# Designing a minibinder against gamma-glutamylcyclotransferase

A phenylalanine sits on a strand at the heart of this site, followed by a histidine, a threonine and a proline. The target is gamma-glutamylcyclotransferase from Paracoccaceae, and the binder is a two-helix protein of 66 residues. Every structure here, and every gain, loss or neutral effect, is a computational estimate rather than a measurement.

Target sequence: MKQVLVFAYGLDLHPEEIGKLCPSAKPLARASARGWRIGFFGHSRVWDGAEESLIPDPDAHVPGVIYALAPSEAEMLEAARGVKLNGTGRYFHTPIDVVTEDGLSLGAVALIKTERRAERPPSRPYRDRIAEGARLHGLDPDYIAALAALPATEPAYPVPMAIQLPIFAGSCC

Starting binder: NNETDEERFERIIKAQRKVARKLNKAFKAYMKEVYGKKETDEAEAARLLALIYEYARQYNALLAKQ

The two are predicted to dock like this:
Amino acid sequence: MKQVLVFAYGLDLHPEEIGKLCPSAKPLARASARGWRIGFFGHSRVWDGAEESLIPDPDAHVPGVIYALAPSEAEMLEAARGVKLNGTGRYFHTPIDVVTEDGLSLGAVALIKTERRAERPPSRPYRDRIAEGARLHGLDPDYIAALAALPATEPAYPVPMAIQLPIFAGSCC
Amino acid sequence: NNETDEERFERIIKAQRKVARKLNKAFKAYMKEVYGKKETDEAEAARLLALIYEYARQYNALLAKQ
Repeated sequence: MKQVLVFAYGLDLHPEEIGKLCPSAKPLARASARGWRIGFFGHSRVWDGAEESLIPDPDAHVPGVIYALAPSEAEMLEAARGVKLNGTGRYFHTPIDVVTEDGLSLGAVALIKTERRAERPPSRPYRDRIAEGARLHGLDPDYIAALAALPATEPAYPVPMAIQLPIFAGSCC
Repeated sequence: NNETDEERFERIIKAQRKVARKLNKAFKAYMKEVYGKKETDEAEAARLLALIYEYARQYNALLAKQ
């Protein structure tokens, strides 16, 4: 079966989070995006805080996971993360070169923020959700500790916030 | 050089969106060639992949200017 490789480095690391959208998602390998760092931008109303992006940084790397997704599930994931094909969304898809733990270089799709003017903290539950996803995949413990230590804010209301759904939104995954 | 910061940002955003459309067009063509056909034309797939990466480079360069 044909599959799309997606490099997950943020919320989608968490099996429960990606599984809501992509029930047949399979983690293929732990990998690293060399020449990038993670940063947080914008504001998610659901989580009351900023959301992750990759940022070019020649002295850094971002550990993550390559997921193999069915094409329809990759489209659903992108839509749910606010990718719009005309570039007007919260995220946009881009190829990225990653290196697996075994040293294999692969191209995968990553989602990056379309606006990165000012870095802002994630909410603590969001940051912690990303760190838990990293832990569940056995990513580098020093990286997980660094994620858990990132500045974060306390949400002003319970998160993730329950959003009143249209009748069809809950059925699209 | 008489641009305001907001005018500069909007100019960069418009340029990003133009590159995003080209990148997405190349992505769709690549996916059709690799996943939509029984036999992939490897030279065309390689050409499309190179275009995708070039447009991604341009997109990230624009993001860095924000």

Each candidate is made from the best design so far, called the reference, and compared with it. Residues belong to the binder unless marked as the target's.

## G to W at position 36, Q to K at position 66

Is this candidate worth pursuing for binding?

Prediction: No, it binds far worse. No reliable placement emerges. G36 makes no lasting contact, but the terminal Q66 hydrogen-bonds to the backbone of target T114 and R116. Either the added bulk or the loss of that amide could be responsible.

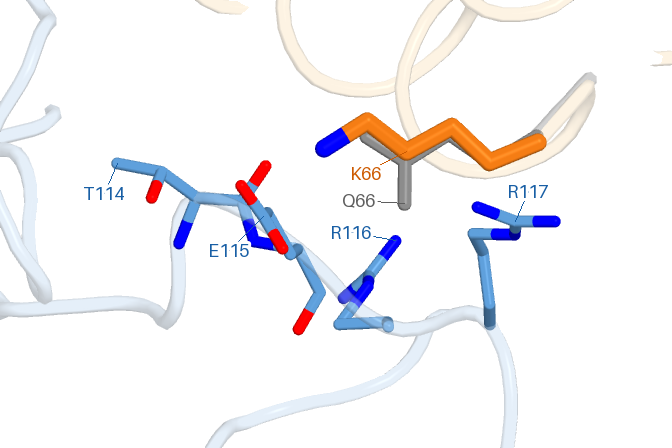
Q to K at position 66, overlaid on the earlier pose near target T114 and R116, with the old side chain gray, the new orange and target residues blue. Only one of the repeated predictions is pictured each time, with dashes for its possible hydrogen bonds; a bond that most other predictions lack is treated as absent in the text.

## Y to M at position 53, A to F at 64, Q to T at 66

Do these mutations tighten or loosen the modelled complex?

Prediction: They loosen it greatly. The binder's position becomes uncertain. In the reference, Y53 on the second helix rests on target P95 and hydrogen-bonds to target D97, a bond methionine cannot reproduce. A64, which grazes target R116, grows while Q66 shortens, so the cause is unresolved.

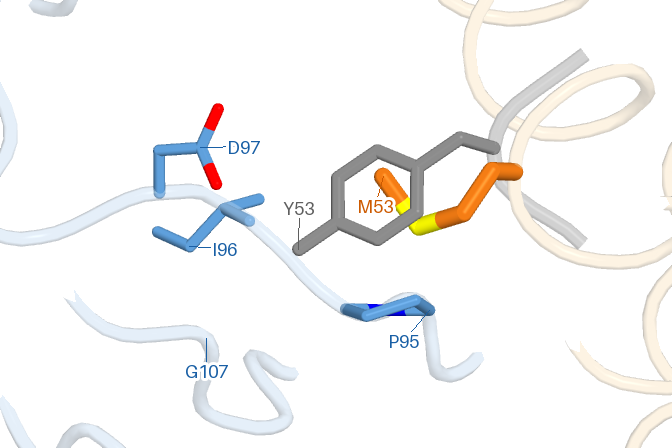
Y to M at position 53, near target P95 and D97.

## F to T at position 27, Y to A at 35, Q to D at 66

How does this candidate bind compared with the reference?

Prediction: It binds far more weakly. No dependable pose remains. On the first helix, F27 covers target H93 and V109, while Y35 lies against target K2 and Q3. Losing both rings plausibly strips away packing, though Q66 changes too.

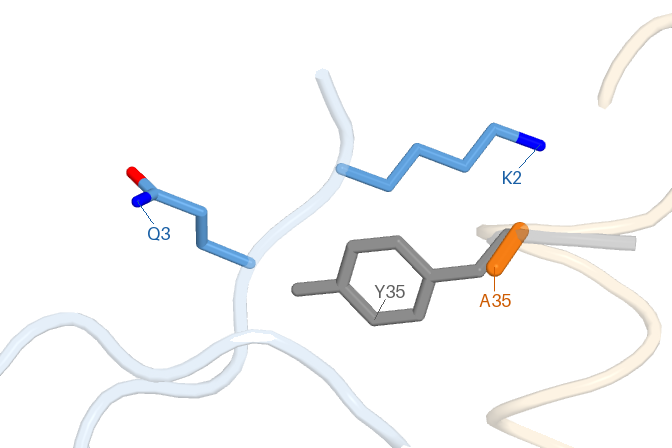
Y to A at position 35, overlaid on the earlier pose beside target K2 and Q3.

## I to Y at position 52

What happens to predicted affinity?

Prediction: It rises. I52, on the second helix, touches only target P95. Tyrosine extends along target H93, T94 and P95 and hydrogen-bonds to the histidine, suggesting that this strand rewards broader coverage. This candidate becomes the reference.

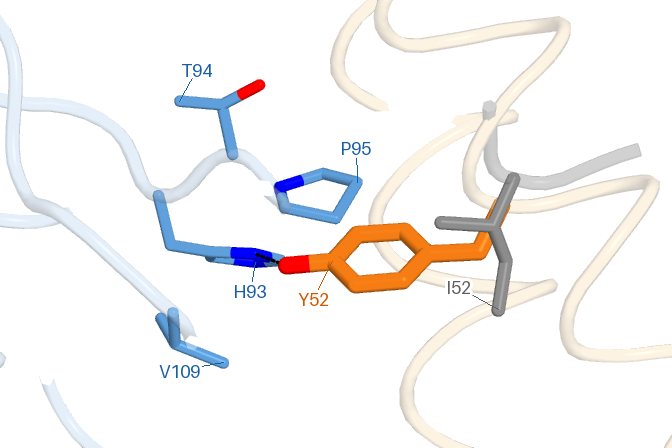
I to Y at position 52, beside target H93, T94 and P95.

## R to Q at position 17, N to H at position 60

Does this pair merit pursuing for binding?

Prediction: Yes, it binds better. Q17 keeps arginine's contact with target T88 and adds target G87. H60 retains asparagine's hydrogen bond to target T94 while packing against target F92. R21 and N24 also gain hydrogen bonds to the backbone of the nearby target loop. Neither mutation can be credited alone, and both carry forward.

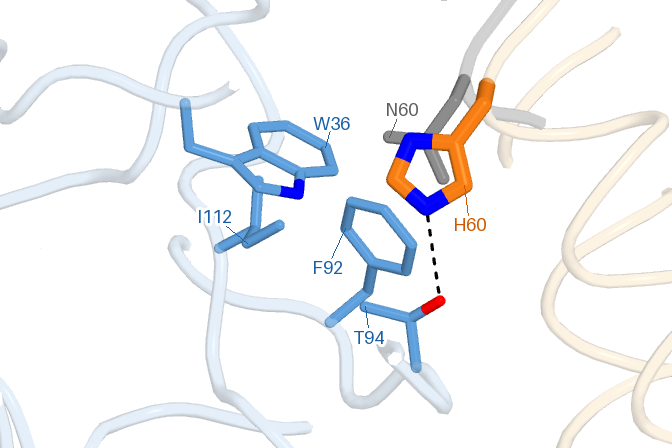
N to H at position 60, near target W36, F92 and T94.

## I to V at position 13, Y to D at position 59

Is the modelled complex tighter or looser?

Prediction: It is much looser. Valine loses I13's contact with target E115. D59 still touches target F92 and hydrogen-bonds to target T94, but a small charged group is probably a poor substitute for a ring beside phenylalanine. Q16 also loses its bond to the backbone of target T114.

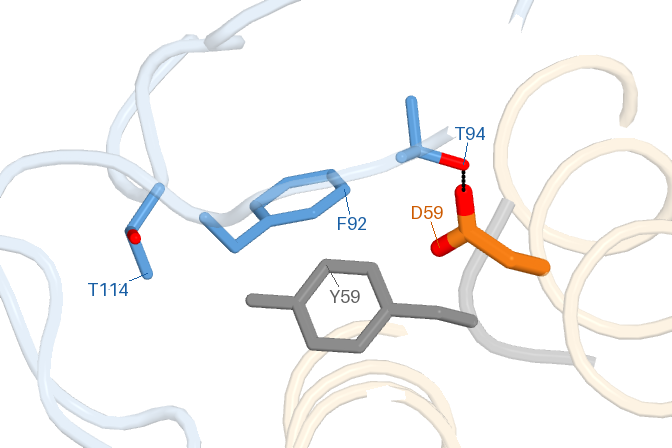
Y to D at position 59, near target F92 and T94.

## F to Y at position 27

How does binding compare with the reference?

Prediction: It is about the same. Tyrosine stays on target H93 but leaves target V109, while K28 gains a salt bridge to target E75. These shifts may cancel, and the reference stands.

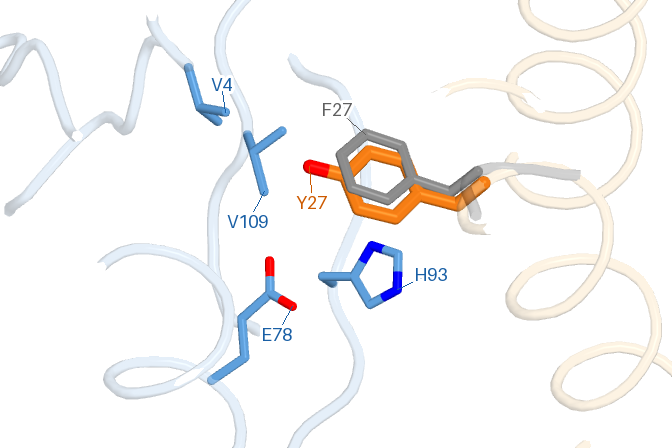
F to Y at position 27, near target H93 and V109.

## D to E at position 5

How does predicted affinity respond?

Prediction: It holds roughly steady. Neither acid, at the start of the first helix, makes a lasting target contact. The mutation is not kept.

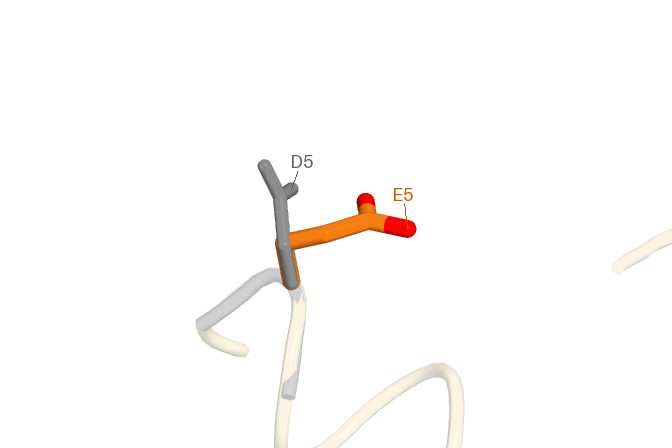
D to E at position 5, with no target residue close enough to draw.

## F to A at position 9, F to M at position 27

Is this candidate worth taking further for binding?

Prediction: No, it binds far worse. The model finds no trustworthy arrangement. F9 normally lies against target E115 and R117, whose long side chains offer packing surface that alanine probably cannot reach. The ring facing target H93 disappears too, so the blame cannot be divided.

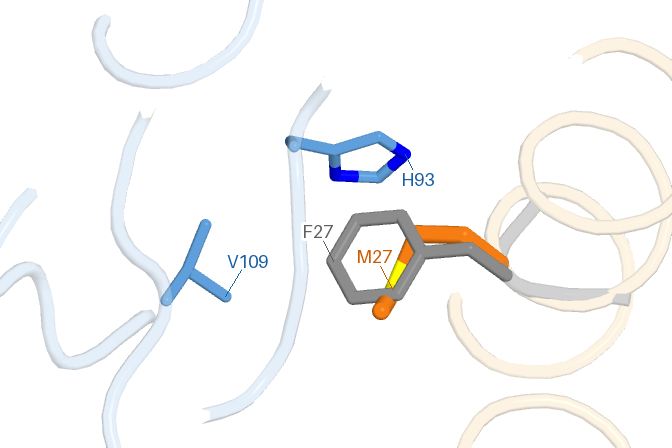
F to M at position 27, overlaid on the earlier pose by target H93 and V109.

## F to R at position 27, G to E at 36, Y to I at 52

Do these mutations tighten or loosen the modelled complex?

Prediction: Neither; it is essentially unchanged. R27 packs on and hydrogen-bonds to target H93 and forms a salt bridge with target E78. This may offset I52's retreat to target P95 alone. E36 makes no lasting contact. The reference stays.

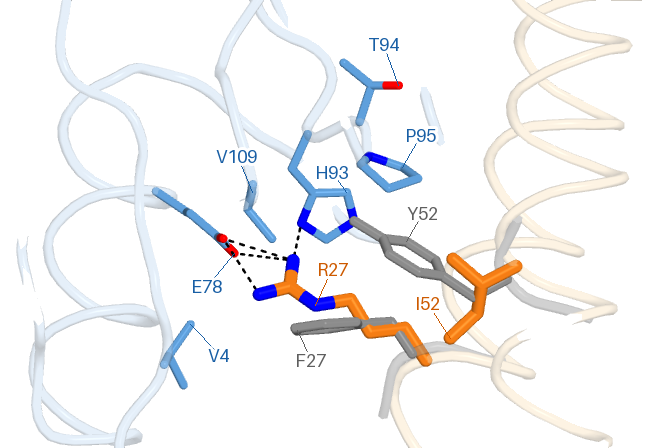
F to R at position 27 and Y to I at 52, near target E78, H93 and P95.

## A to V at position 20, Y to E at 35, Y to F at 52

How does this candidate bind relative to the reference?

Prediction: It binds more weakly. V20 gains packing on target G87 and F92, and F52 trades its hydrogen bond for contact with target V109. E35 gives up tyrosine's hold on target K2, Q3 and P71 and sits near the like-charged target E75, making it the likeliest liability.

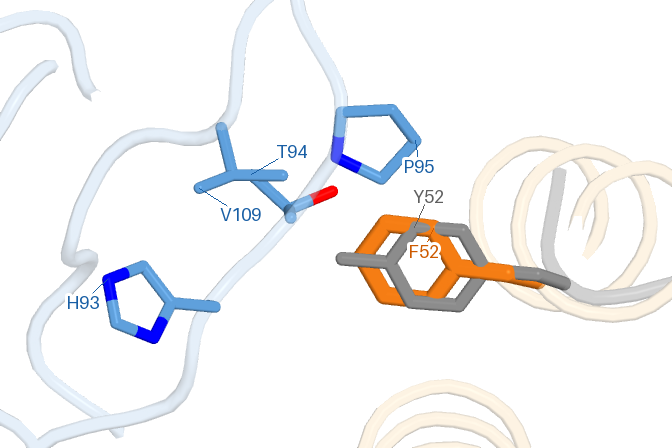
Y to F at position 52, beside target H93, P95 and V109.

## R to A at position 21, N to H at 24, Y to F at 59

What is the change in predicted affinity?

Prediction: There is little or none. A21 still touches target N86 but loses its backbone bond there. H24 stays against target L85, exchanging asparagine's hydrogen bonds for one to target E78. F59 keeps a ring on target F92, so the hydroxyl seems dispensable here. None is kept.

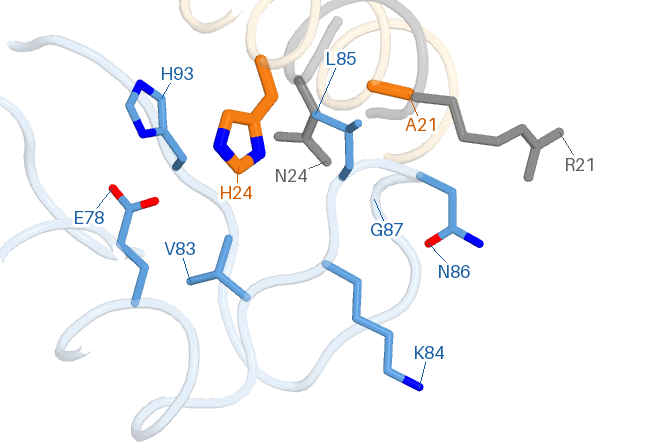
N to H at position 24 and R to A at 21, near target E78, L85 and N86.

## E to D at position 6

Is this mutation worth pursuing?

Prediction: Not for binding, which is about unchanged. The shorter acid preserves the salt bridge to target R117, so either length appears to serve. E6 stays.

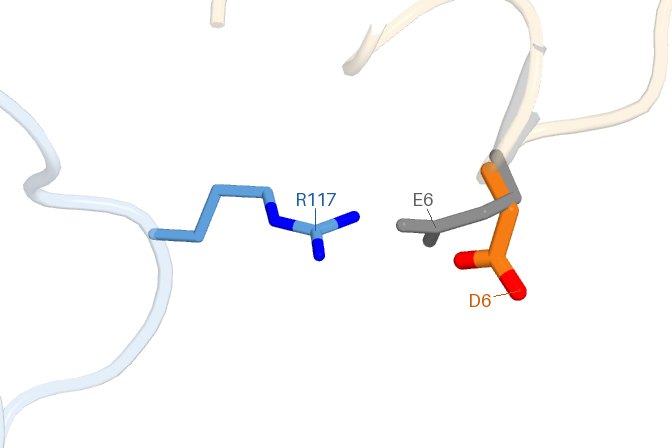
E to D at position 6, beside target R117.

## F to S at position 9, R to W at 21, Q to G at 66

Does the modelled complex tighten or loosen?

Prediction: It loosens sharply. No credible pose is found. The mutations remove both F9's packing and Q66's amide from the target's T114 to R117 loop, and put a bulky ring where R21 bonds to target N86. Any of these could contribute.

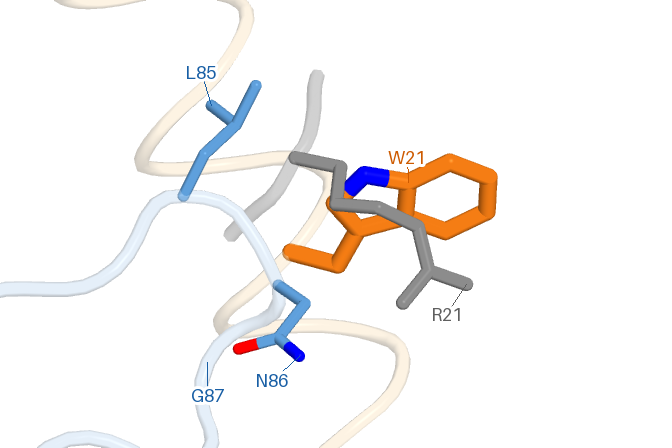
R to W at position 21, near target L85, N86 and G87.

## Q to F at position 16

How does this candidate's binding compare with the reference?

Prediction: It is far weaker. Q16, on the first helix, hydrogen-bonds to the backbone of target T114, which phenylalanine only brushes. Q17 and R21 also lose contacts with the target's N86 to T88 loop. The lone mutation suggests that the amide helps seat the helix.

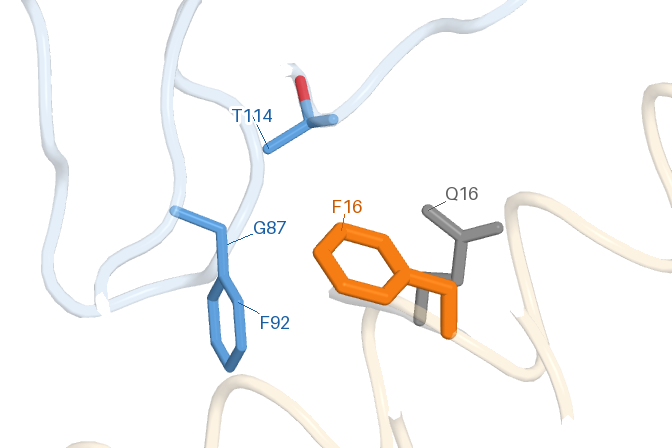
Q to F at position 16, near target F92 and T114.

## L to F at position 23, F to Y at 27, Y to I at 52

Which way does predicted affinity move?

Prediction: It rises. L23 scarcely reaches target H93, whereas F23 spans target F92, H93 and P95. Y27 stays on the histidine and I52 on the proline. Because Y27 alone is neutral and I52 undoes an earlier gain, F23 is the probable driver, although it is never tested alone. This candidate becomes the reference.

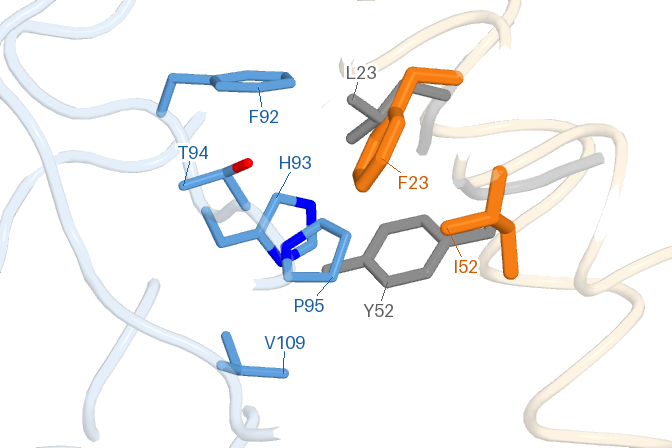
Y to I at position 52 and L to F at 23, beside target F92, H93 and P95.

## Y to Q at position 27, I to V at 52, L to T at 63

Does this candidate deserve pursuing for binding?

Prediction: No, it binds far worse. Q27 hardly meets target H93, V52 loses target P95, and T63 keeps target R116 but loses target T114. Every side chain shrinks, so the cost may be cumulative.

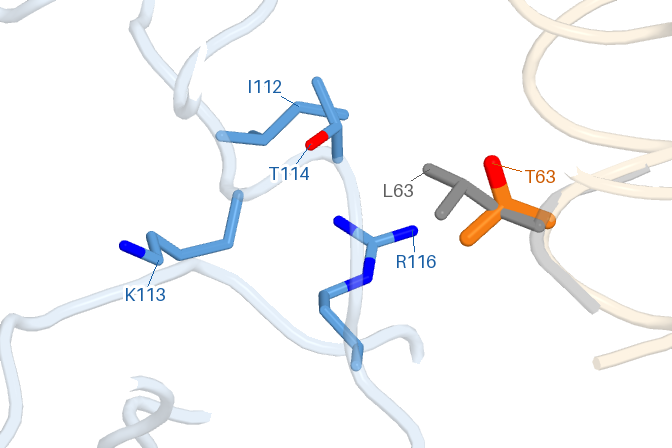
L to T at position 63, near target T114 and R116.

## D to S at position 5, E to D at 6, Q to H at 16

Do these mutations tighten or loosen the modelled complex?

Prediction: They loosen it. Position 5 remains peripheral, and D6 keeps the salt bridge to target R117. H16 touches target T114 without glutamine's backbone hydrogen bond, the likeliest cause given the phenylalanine result.

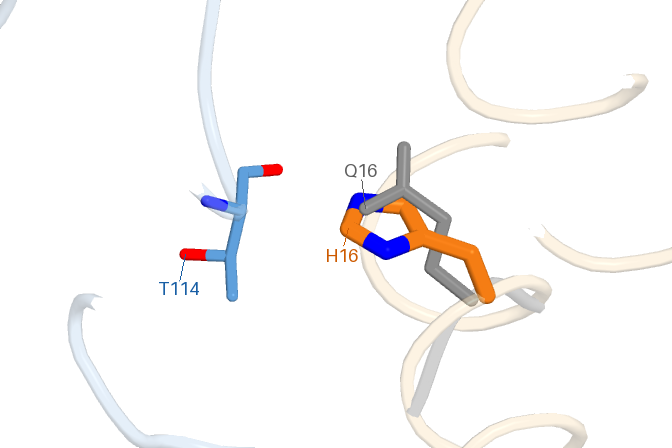
Q to H at position 16, beside target T114.

## What this target wants from a binder

The best design carries Q17, F23, Y27 and H60, with position 52 back to isoleucine. It is predicted to bind far better than the start, with a confidently modelled interface.

Final binder: NNETDEERFERIIKAQQKVARKFNKAYKAYMKEVYGKKETDEAEAARLLALIYEYARQYHALLAKQ

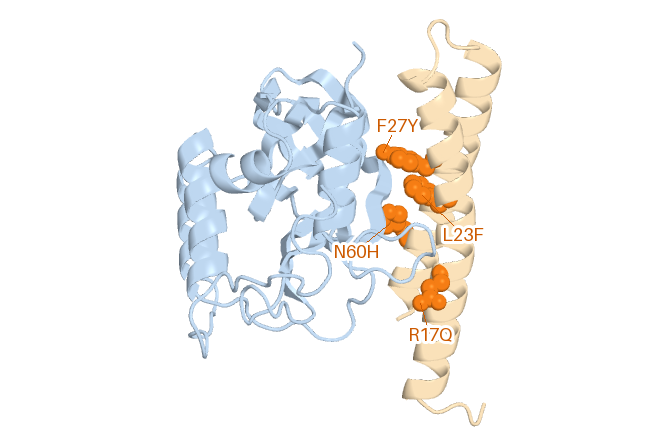
The final complex, with the target pale blue, the binder pale orange and side chains that differ from the start as orange spheres.

The predictions favor broad coverage of the target strand from F92 to P95: an aromatic ring at 23 or tyrosine at 52, a ring at 59, and a hydrogen-bonding side chain such as histidine at 60. Position 27 accepts phenylalanine or tyrosine against target H93, and arginine in one combination.

At the target's T114 to R117 loop, the clearest preference is glutamine at 16, with either acid at 6. Keeping F9, I13, L63 and Q66 is also favored, as is keeping Y35 by the target's N-terminus and Y53 on target P95, though all are tested only in combinations. Q17, R21 and N24 meet the target's L85 to G87 loop, where some exchange is tolerated.

The predictions argue against rings at 16 and, less directly, against acids at 35 or 59 and shrinking several packing side chains at once.